Side-chain swaps in an antibody Fv against a bacterial clan AA aspartic protease

The target is a bacterial clan AA aspartic protease: MMFGVVNNNCEAIIKVAVGRIGSPKIAIYAIIDTGFTSFLSLPLAVITGMGLPWYYRDIGTLGDGSEVVFEIYKASVIWDGQEQIIDVAASDAEPLVGMGLLYGFKLQIEAVEGGRVTIEAL

The starting Fv, with its heavy chain (HC) and light chain (LC) each numbered sequentially: VH: EVQLVESGGGLVQPGRSLRLSCTASGFTFSDYDMDWVRQAPGKGLEWVAEIAISFPLLHTEYAESVKGRFTISRDDSKSIVYLQMNSLRTEDTALYYCTRVQDDIDVTGIHDYMDVWGKGTTVTVSS VL: DIQMTQSPSSVSASVGDRVTITCRASQSISKNLNWYQQKPGKAPKLLIYKASTLQSGVPSRFSGSGSGTDFTLTISSLQPEDFASYFCQQDNPEPYTFGGGTKVEME

Predicted structure:
């Protein structure tokens, strides 16, 4: 069972351990985003600082027709007491935890400042 | 020798401000999260605030009783952590400890514990 | 906020006694539980982290156990220097919270 908290900006925050495969991990604060369908996104500076290996590049088309480049890296994360190797998307925004990590879990959010966030295996 | 030395405490009237400082020595300051914990006279321990290092981002968190009034900050070049205390109330009267937090990450999760404590600085808020 | 309920609030004991202190979390905190000792007029000192791991320099008469919501600190044979207050503290999630403390006093 994992825990988090709702901050002053109405964001559900969870602390996750992330790192390069085979290396010590560091703690990262991430926003839970159920609209993000992959596993984890991190700012490029964090990815570079961790030395995460690049995996592949994807070119997607947004709803307005514009093209977006997605740089995907590999990382190790501790999730519900188990180490997993996951895809990490590079972004310019704050770290996000997506549905890729939440799949198979019950997410409960008390949506108030300081509200409890819980993530429990189904 | 690892040391934390708090300063800046004193007697102040309600509604006034104080700034506490904690000078760290004997370790690589920039590698550690730093917290403030307080203890009212004859009472237990109350966590007050943390400034957490999450490269490249800093993260701050506060106890509900001090949110909006207190601000934690750090100057890594001087190895100092600060607690700016505004709109002080009589219930803020306490001995304020500076603490070093050791990060310990394993398969059971992220564990944060206060492995070094200063001797504290006394804040008294009375009319 | 996670509430930490510590019991008893005080205990009178003699040197050589076995002392048991309990701490209960309002929700599961896994093994994110630390124990601190505070002697009169002194700053707290870390005894146990991760529920059961002794900090360097802590005597083996101290032990911690538990996971989830129920945790125990045990002093197997109380020594004169162990008369102090003891506090549990949860460290995930933030905000961190302390138990109310247990004062161990000479009988």
């Amino acid at each position: 069972m994992m825990f988090g908290v709702v901050n002053n900006n109405c964001e559900a925050i969870i602390k996750v351990a992330v790192g390069r495969i085979g290396s010590p991990k560091i703690a990262i604060y991430a926003i839970i985003d159920t609209g993000f369908t992959s596993f984890l996104s991190l700012p490029l500076a964090v990815i570079t600082g961790m030395g995460l290996p690049w995996y592949y590049r994807d070119i997607g088309t947004l709803g307005d027709g514009s093209e977006v480049v997605f740089e995907i890296y590999k990382a190790s994360v501790i999730w519900d007491g188990q180490e997993q190797i996951i895809d990490v998307a590079a972004s310019d925004a704050e770290p996000l935890v997506g549905m890729g990590l939440l799949y198979g879990f019950k997410l409960q959010i008390e949506a108030v400042e300081g509200g409890r966030v819980t993530i429990e295996a189904l | 020798e690892v040391q934390l030395v708090e300063s800046g405490g004193g007697l102040v009237q309600p509604g006034r401000s104080l700034r506490l400082s904690c000078t760290a020595s004997g370790f690589t300051f920039s590698d550690y999260d730093m917290d403030w914990v307080r203890q009212a006279p004859g009472k237990g321990l109350e966590w007050v605030a943390e400034i957490a290092i999450s490269f490249p981002l800093l993260h701050t968190e506060y106890a509900e009783s001090v949110k909006g009034r207190f601000t934690i900050s750090r100057d890594d070049s001087k190895s100092i952590v600060y607690l700016q205390m505004n709109s002080l109330r009589t219930e803020d009267t306490a001995l304020y400890y500076c603490t070093r937090v050791q990060d310990d990450i394993d398969v059971t999760g992220i564990h944060d514990y206060m492995d070094v404590w200063g001797k504290g600085t006394t804040v008294t808020v009375s009319s | 906020d996670i509430q930490m309920t510590q019991s008893p609030s005080s205990v009178s004991a003699s040197v050589g006694d076995r002392v048991t202190i309990t701490c209960r979390a309002s929700q599961s905190i896994s093994k994110n539980l630390n124990w601190y000792q505070q002697k009169p007029g002194k700053a707290p000192k870390l005894l146990i982290y991760k529920a059961s791991t002794l900090q360097s320099g802590v005597p083996s008469r101290f032990s911690g156990s538990g996971s989830g919501t129920d945790f125990t600190l045990t002093i197997s044979s109380l020594q004169p220097e162990d008369f102090a207050s003891y506090f549990c503290q949860q460290d995930n999630p933030e905000p961190y919270t302390f138990g109310g403390g247990t004062k161990v006093e000479m009988e």

Every structure here is predicted, and every binding outcome is computed from those structures rather than measured.

The first trial swaps N to K at LC position 92, in CDR-L3, where the asparagine only grazes target F3. This swap greatly improves predicted binding, and the variant becomes the incumbent, the design to beat. The lysine has no steady contact of its own, but HC D33 gains a salt bridge to target K15, while HC P56 and L57 settle against target I28 and Y29, respectively. LC Q27 and E94 lose some packing. The benefit may therefore be indirect, arising from a shift that seats the HC better.

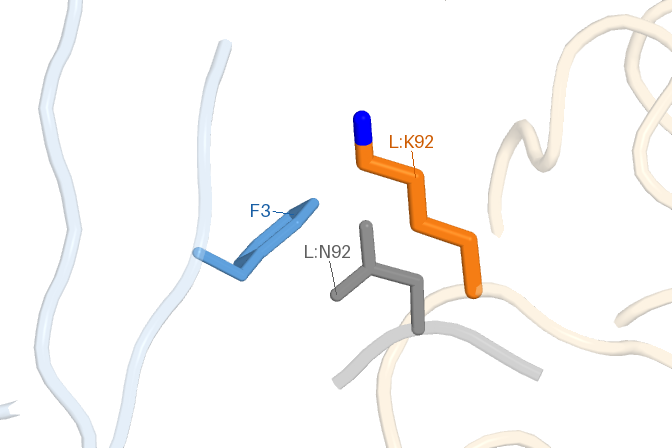
The N to K swap at LC position 92 is shown with target F3, with the old side chain gray, the new one orange and the target residue blue. Here and below, any dashes link polar atoms that lie close in one sampled model; the text counts only contacts that most of the models share.

The second trial swaps P to H at HC position 56, in CDR-H2. The proline nestles among target I28, P43, V46 and P95. Our calculations indicate that the swap strongly disfavors complex formation. Histidine leaves that cluster and merely brushes target E94, and new HC contacts with target I28 and Y29 do not compensate. A larger, polar ring probably suits this nonpolar patch poorly.

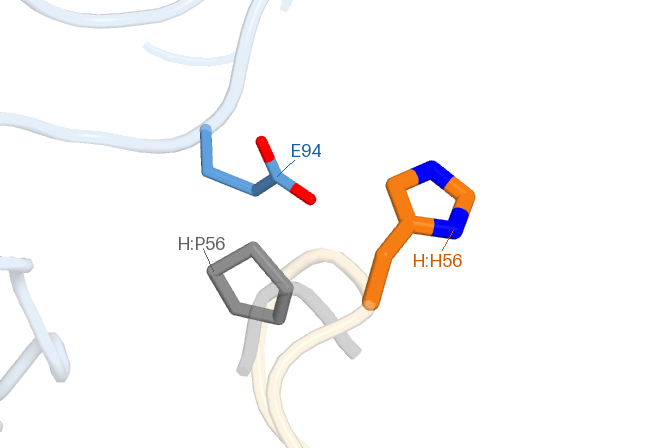
The P to H swap at HC position 56 is shown with target E94, with the old binder laid onto the new pose.

The third trial combines F to L at HC position 55, in CDR-H2, with P to L at LC position 93, in CDR-L3. The phenylalanine rests on the target's helical A45 and V46, and the proline on target F3. This variant is predicted to lose a great deal of affinity. LC L93 reaches target F3 and G4, but HC L55 makes only glancing contacts. HC P56 comes away from target I28 and V46, and HC D33 loses its salt bridge. Either swap could be responsible.

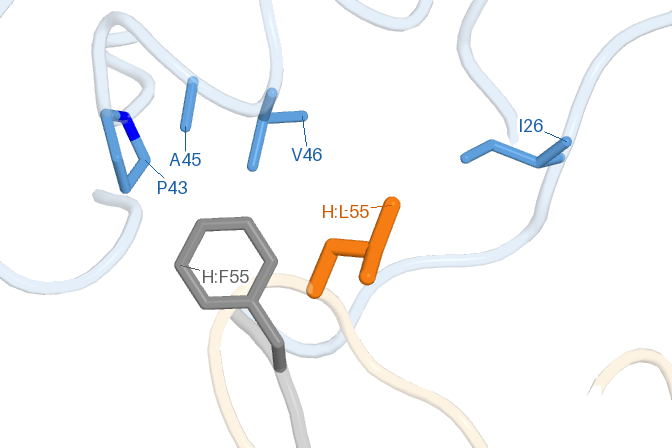
The F to L swap at HC position 55 is shown with target I26, P43, A45 and V46.

The fourth trial takes P to L at LC position 93 alone, again replacing the ring that lies against target F3. Carrying this swap, the binder is severely impaired in modelled binding relative to the incumbent. The complex cannot be placed reliably, so contacts offer no explanation. Proline restricts the backbone, and one plausible inference is that CDR-L3 needs this restraint to hold its shape.

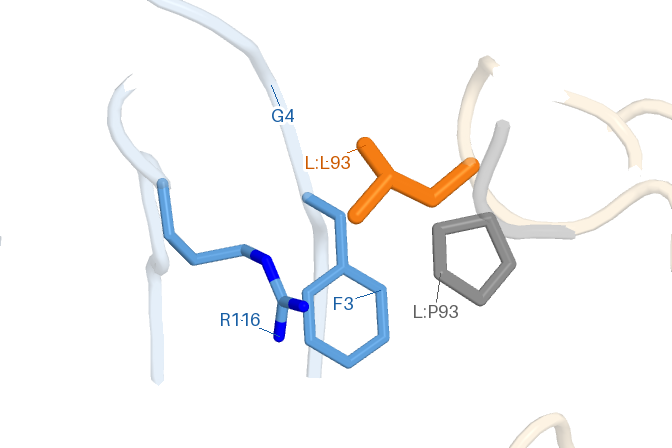
The P to L swap at LC position 93 is shown with target F3, G4 and R116.

The fifth trial swaps D to E at HC position 33, in CDR-H1, where the aspartate forms a salt bridge with target K15. Here the call is that predicted binding is up, and E33 joins the incumbent. Glutamate keeps the bridge, and HC L57 gains a contact with target I31. The extra methylene may let the charges pair while the neighboring loop sits more comfortably.

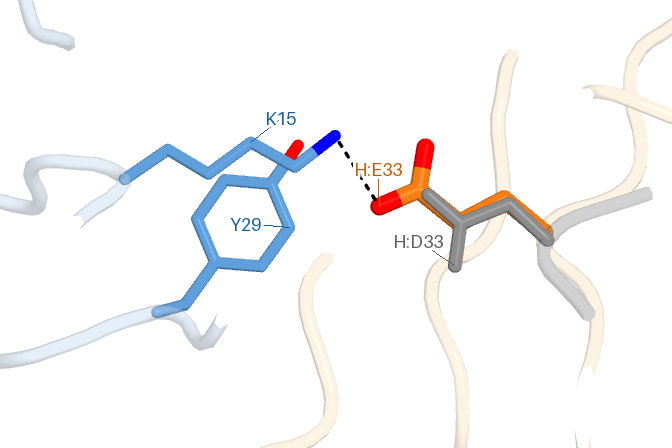
The D to E swap at HC position 33 is shown with target K15 and Y29.

The sixth trial pairs P to V at HC position 56 with P to L at LC position 93. The HC proline touches target I28, P43, V46 and P95, and the LC proline touches target F3. Considered together, the swaps sharply worsen predicted binding. Valine keeps its predecessor's partners except P43, and leucine still meets F3. LC Q27 gains a hydrogen bond to target R116, but CDR-H2 loses contacts with target Y29, I31 and A45. The LC swap was very costly alone and could account for much of the decline.

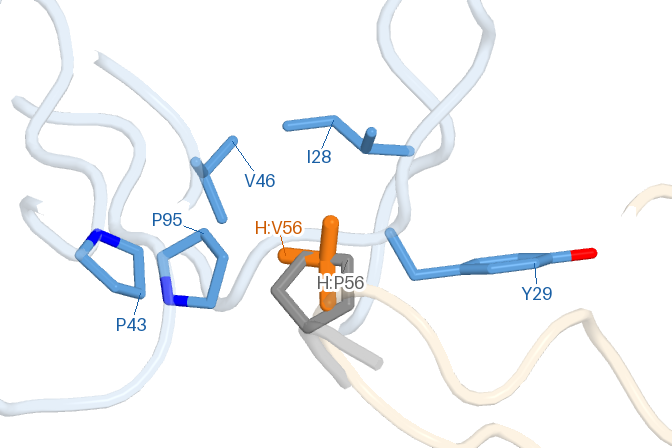
The P to V swap at HC position 56 is shown with target I28, Y29, P43, V46 and P95.

The seventh trial swaps F to L at HC position 55 and P to Y at HC position 56. Between them, the old residues cover target I28, P43, A45, V46 and P95. Our calculations indicate that the pair heavily disfavors complex formation. No trustworthy arrangement of the complex emerges. Tyrosine may be too bulky for the proline's place, as histidine seems to be, although its effect cannot be separated from the leucine's.

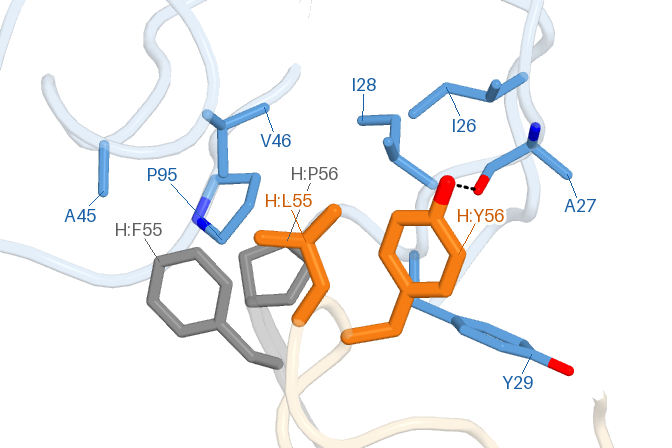
The swaps of P to Y at HC position 56 and F to L at HC position 55 are shown with target I26, A27, I28, Y29, A45, V46 and P95.

The eighth trial swaps E to W at HC position 33 and I to S at HC position 105, in CDR-H3. The glutamate pairs with target K15, while the isoleucine lies across target A17, K25, I26 and A27. The resulting variant is expected to lose affinity. Tryptophan leans on target K15 and Y29 but cannot form a salt bridge, and serine only skims A17 and K25. LC E94 picks up a bridge to K15, and HC D103 a hydrogen bond to the target's A27 backbone. These apparently cannot offset the lost charge, the lost nonpolar bulk, or both.

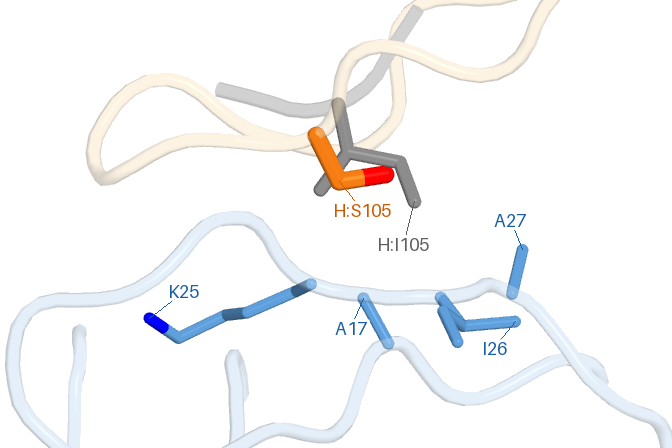
The I to S swap at HC position 105 is shown with target A17, K25, I26 and A27.

The ninth trial combines F to Y at HC position 55 with P to D at LC position 95, in CDR-L3. In the incumbent, the phenylalanine covers target P43, A45 and V46, and the proline just reaches target R116. Carrying both swaps, the binder is essentially unchanged in predicted binding, and the incumbent stays. Tyrosine retains P43 and V46, while aspartate finds no lasting partner. The aromatic ring probably preserves enough packing, and this proline appears to contribute little.

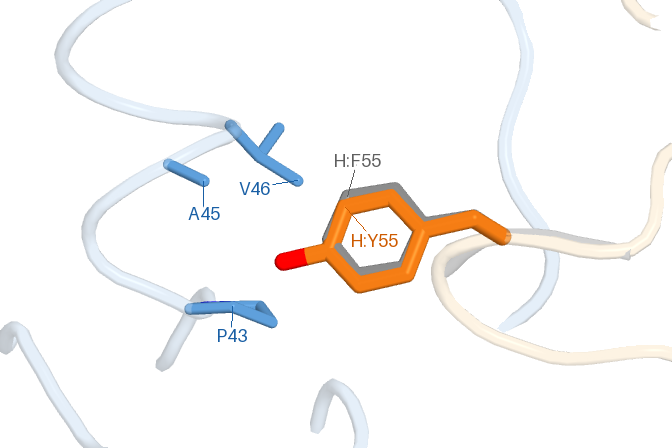
The F to Y swap at HC position 55 is shown with target P43, A45 and V46.

The tenth trial swaps E to D at HC position 50, in CDR-H2, where the glutamate makes a hydrogen bond to target Y29. The computed call is that binding is flat, so the swap is not kept. The shorter aspartate gives up the bond and hardly reaches the tyrosine. That bond seems to be worth little, perhaps because water can satisfy the same groups.

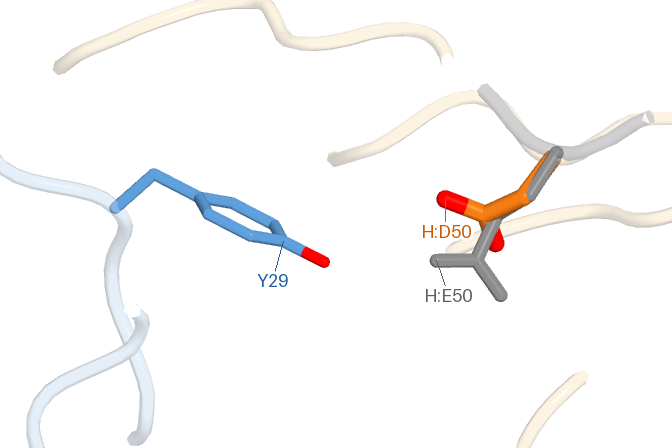
The E to D swap at HC position 50 is shown with target Y29.

For the eleventh trial, consider D to L at HC position 103 and D to E at HC position 112, both in CDR-H3. D103 grazes target A27, and D112 forms a salt bridge with target K15. The pair tends to leave predicted binding alone and is set aside. Leucine makes no more of A27 than aspartate does, and glutamate maintains the bridge. Preserving that charge pair may matter more than the contacts that lapse elsewhere, with target V5, Y29 and I31.

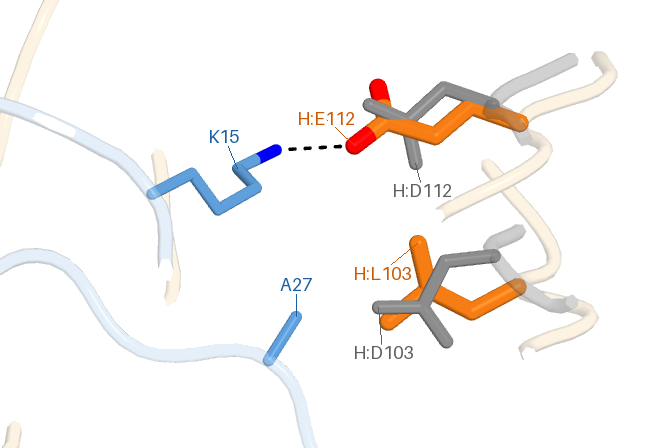
The swaps of D to E at HC position 112 and D to L at HC position 103 are shown with target K15 and A27.

The twelfth trial isolates P to V at HC position 56, where the proline sits among target I28, P43, V46 and P95. Our calculations indicate that the swap disfavors complex formation. Valine holds only target P95, and HC F55 and E61 lose their contacts with target A45 and V5, respectively. The penalty is milder than for histidine, which suggests that a small nonpolar side chain is less disruptive but still lacks proline's ring shape or backbone restraint.

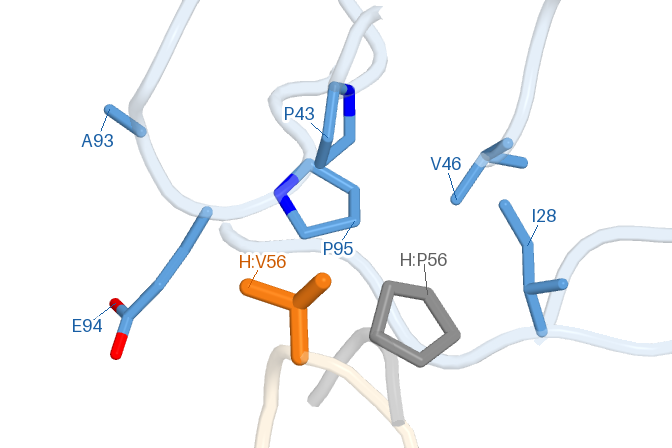
The P to V swap at HC position 56 is shown with target I28, P43, V46, A93, E94 and P95.

The thirteenth trial swaps K to I at LC position 92. In the current incumbent's model, the lysine lies against target F3. The isoleucine variant is predicted to keep about the same affinity, and the lysine stays. Isoleucine also rests on F3, so a positive charge seems unnecessary here. Both residues offer more hydrocarbon surface than the original asparagine, which may be what helps.

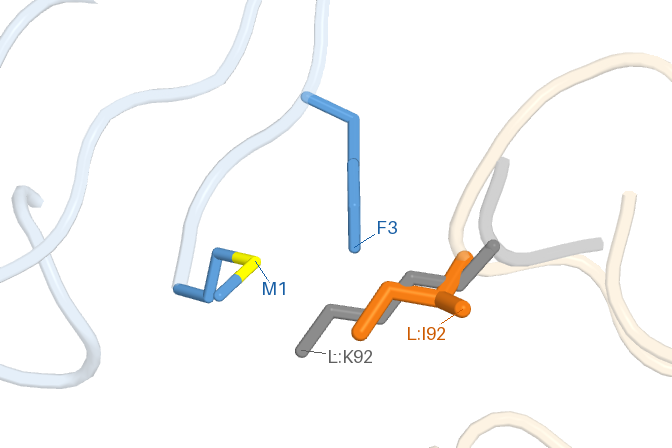
The K to I swap at LC position 92 is shown with target M1 and F3.

The fourteenth trial swaps A to S at HC position 52, in CDR-H2, and D to N at HC position 103. The alanine sits against target Y29, and the aspartate lightly touches target A27. Carrying these swaps, the binder is improved in predicted binding and replaces the incumbent. Serine keeps the Y29 contact and asparagine settles more fully onto A27, although HC E50 loses its hydrogen bond and HC L57 leaves target I31. A neutral amide may approach the alanine more easily than a carboxylate. Yet leucine also removed that charge, in another pairing, without benefit, and neither swap can be credited alone.

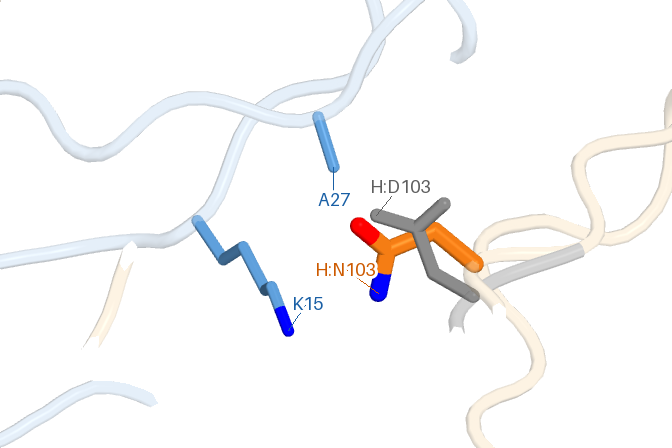
The D to N swap at HC position 103 is shown with target K15 and A27.

This variant is the best of the series, with far better predicted binding than the start and a confidently modelled interface. It carries N to K at LC position 92, together with D to E at position 33, A to S at position 52 and D to N at position 103 of the HC.

Its sequence is: VH: EVQLVESGGGLVQPGRSLRLSCTASGFTFSDYEMDWVRQAPGKGLEWVAEISISFPLLHTEYAESVKGRFTISRDDSKSIVYLQMNSLRTEDTALYYCTRVQNDIDVTGIHDYMDVWGKGTTVTVSS VL: DIQMTQSPSSVSASVGDRVTITCRASQSISKNLNWYQQKPGKAPKLLIYKASTLQSGVPSRFSGSGSGTDFTLTISSLQPEDFASYFCQQDKPEPYTFGGGTKVEME

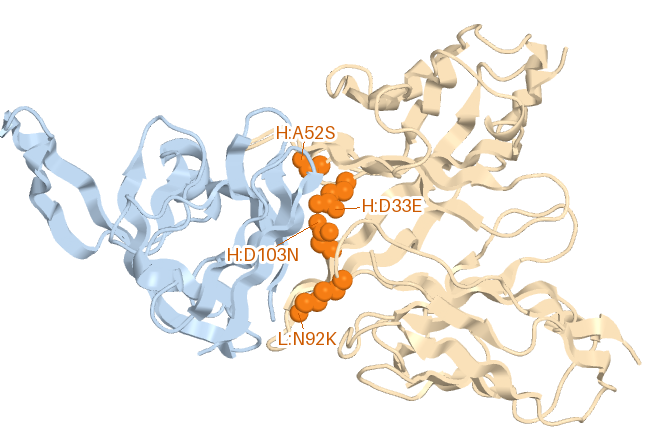
The whole final complex is shown with the target pale blue, the binder pale orange and the side chains that differ from the start as orange spheres.

Against this target, the predictions favor an interface carried mainly by the HC, with nonpolar packing on two patches and acidic partners for a lysine. The target patch of I28, P43, A45, V46 and P95 is best served by proline at HC position 56 beside an aromatic ring at 55. The target surface around A17 and A27 is covered by HC I105 and I110, with N103 alongside. Target K15 takes acids at HC positions 33 and 112, with glutamate preferred at 33 and either length apparently acceptable at 112. Target Y29 is surrounded by the small HC S52, by HC L57 and H59, and by LC E94, which supplies a hydrogen bond. Near target F3, the models favor proline at LC position 93 and lysine or isoleucine at 92.

The predictions argue most clearly against replacing HC P56 or LC P93, and also against giving up the acid at HC position 33 together with the nonpolar bulk at 105. Leucine at HC position 55 appears only beside other suspect swaps, so its own cost is unknown, while HC position 50 and LC position 95 seem to leave some room for variation.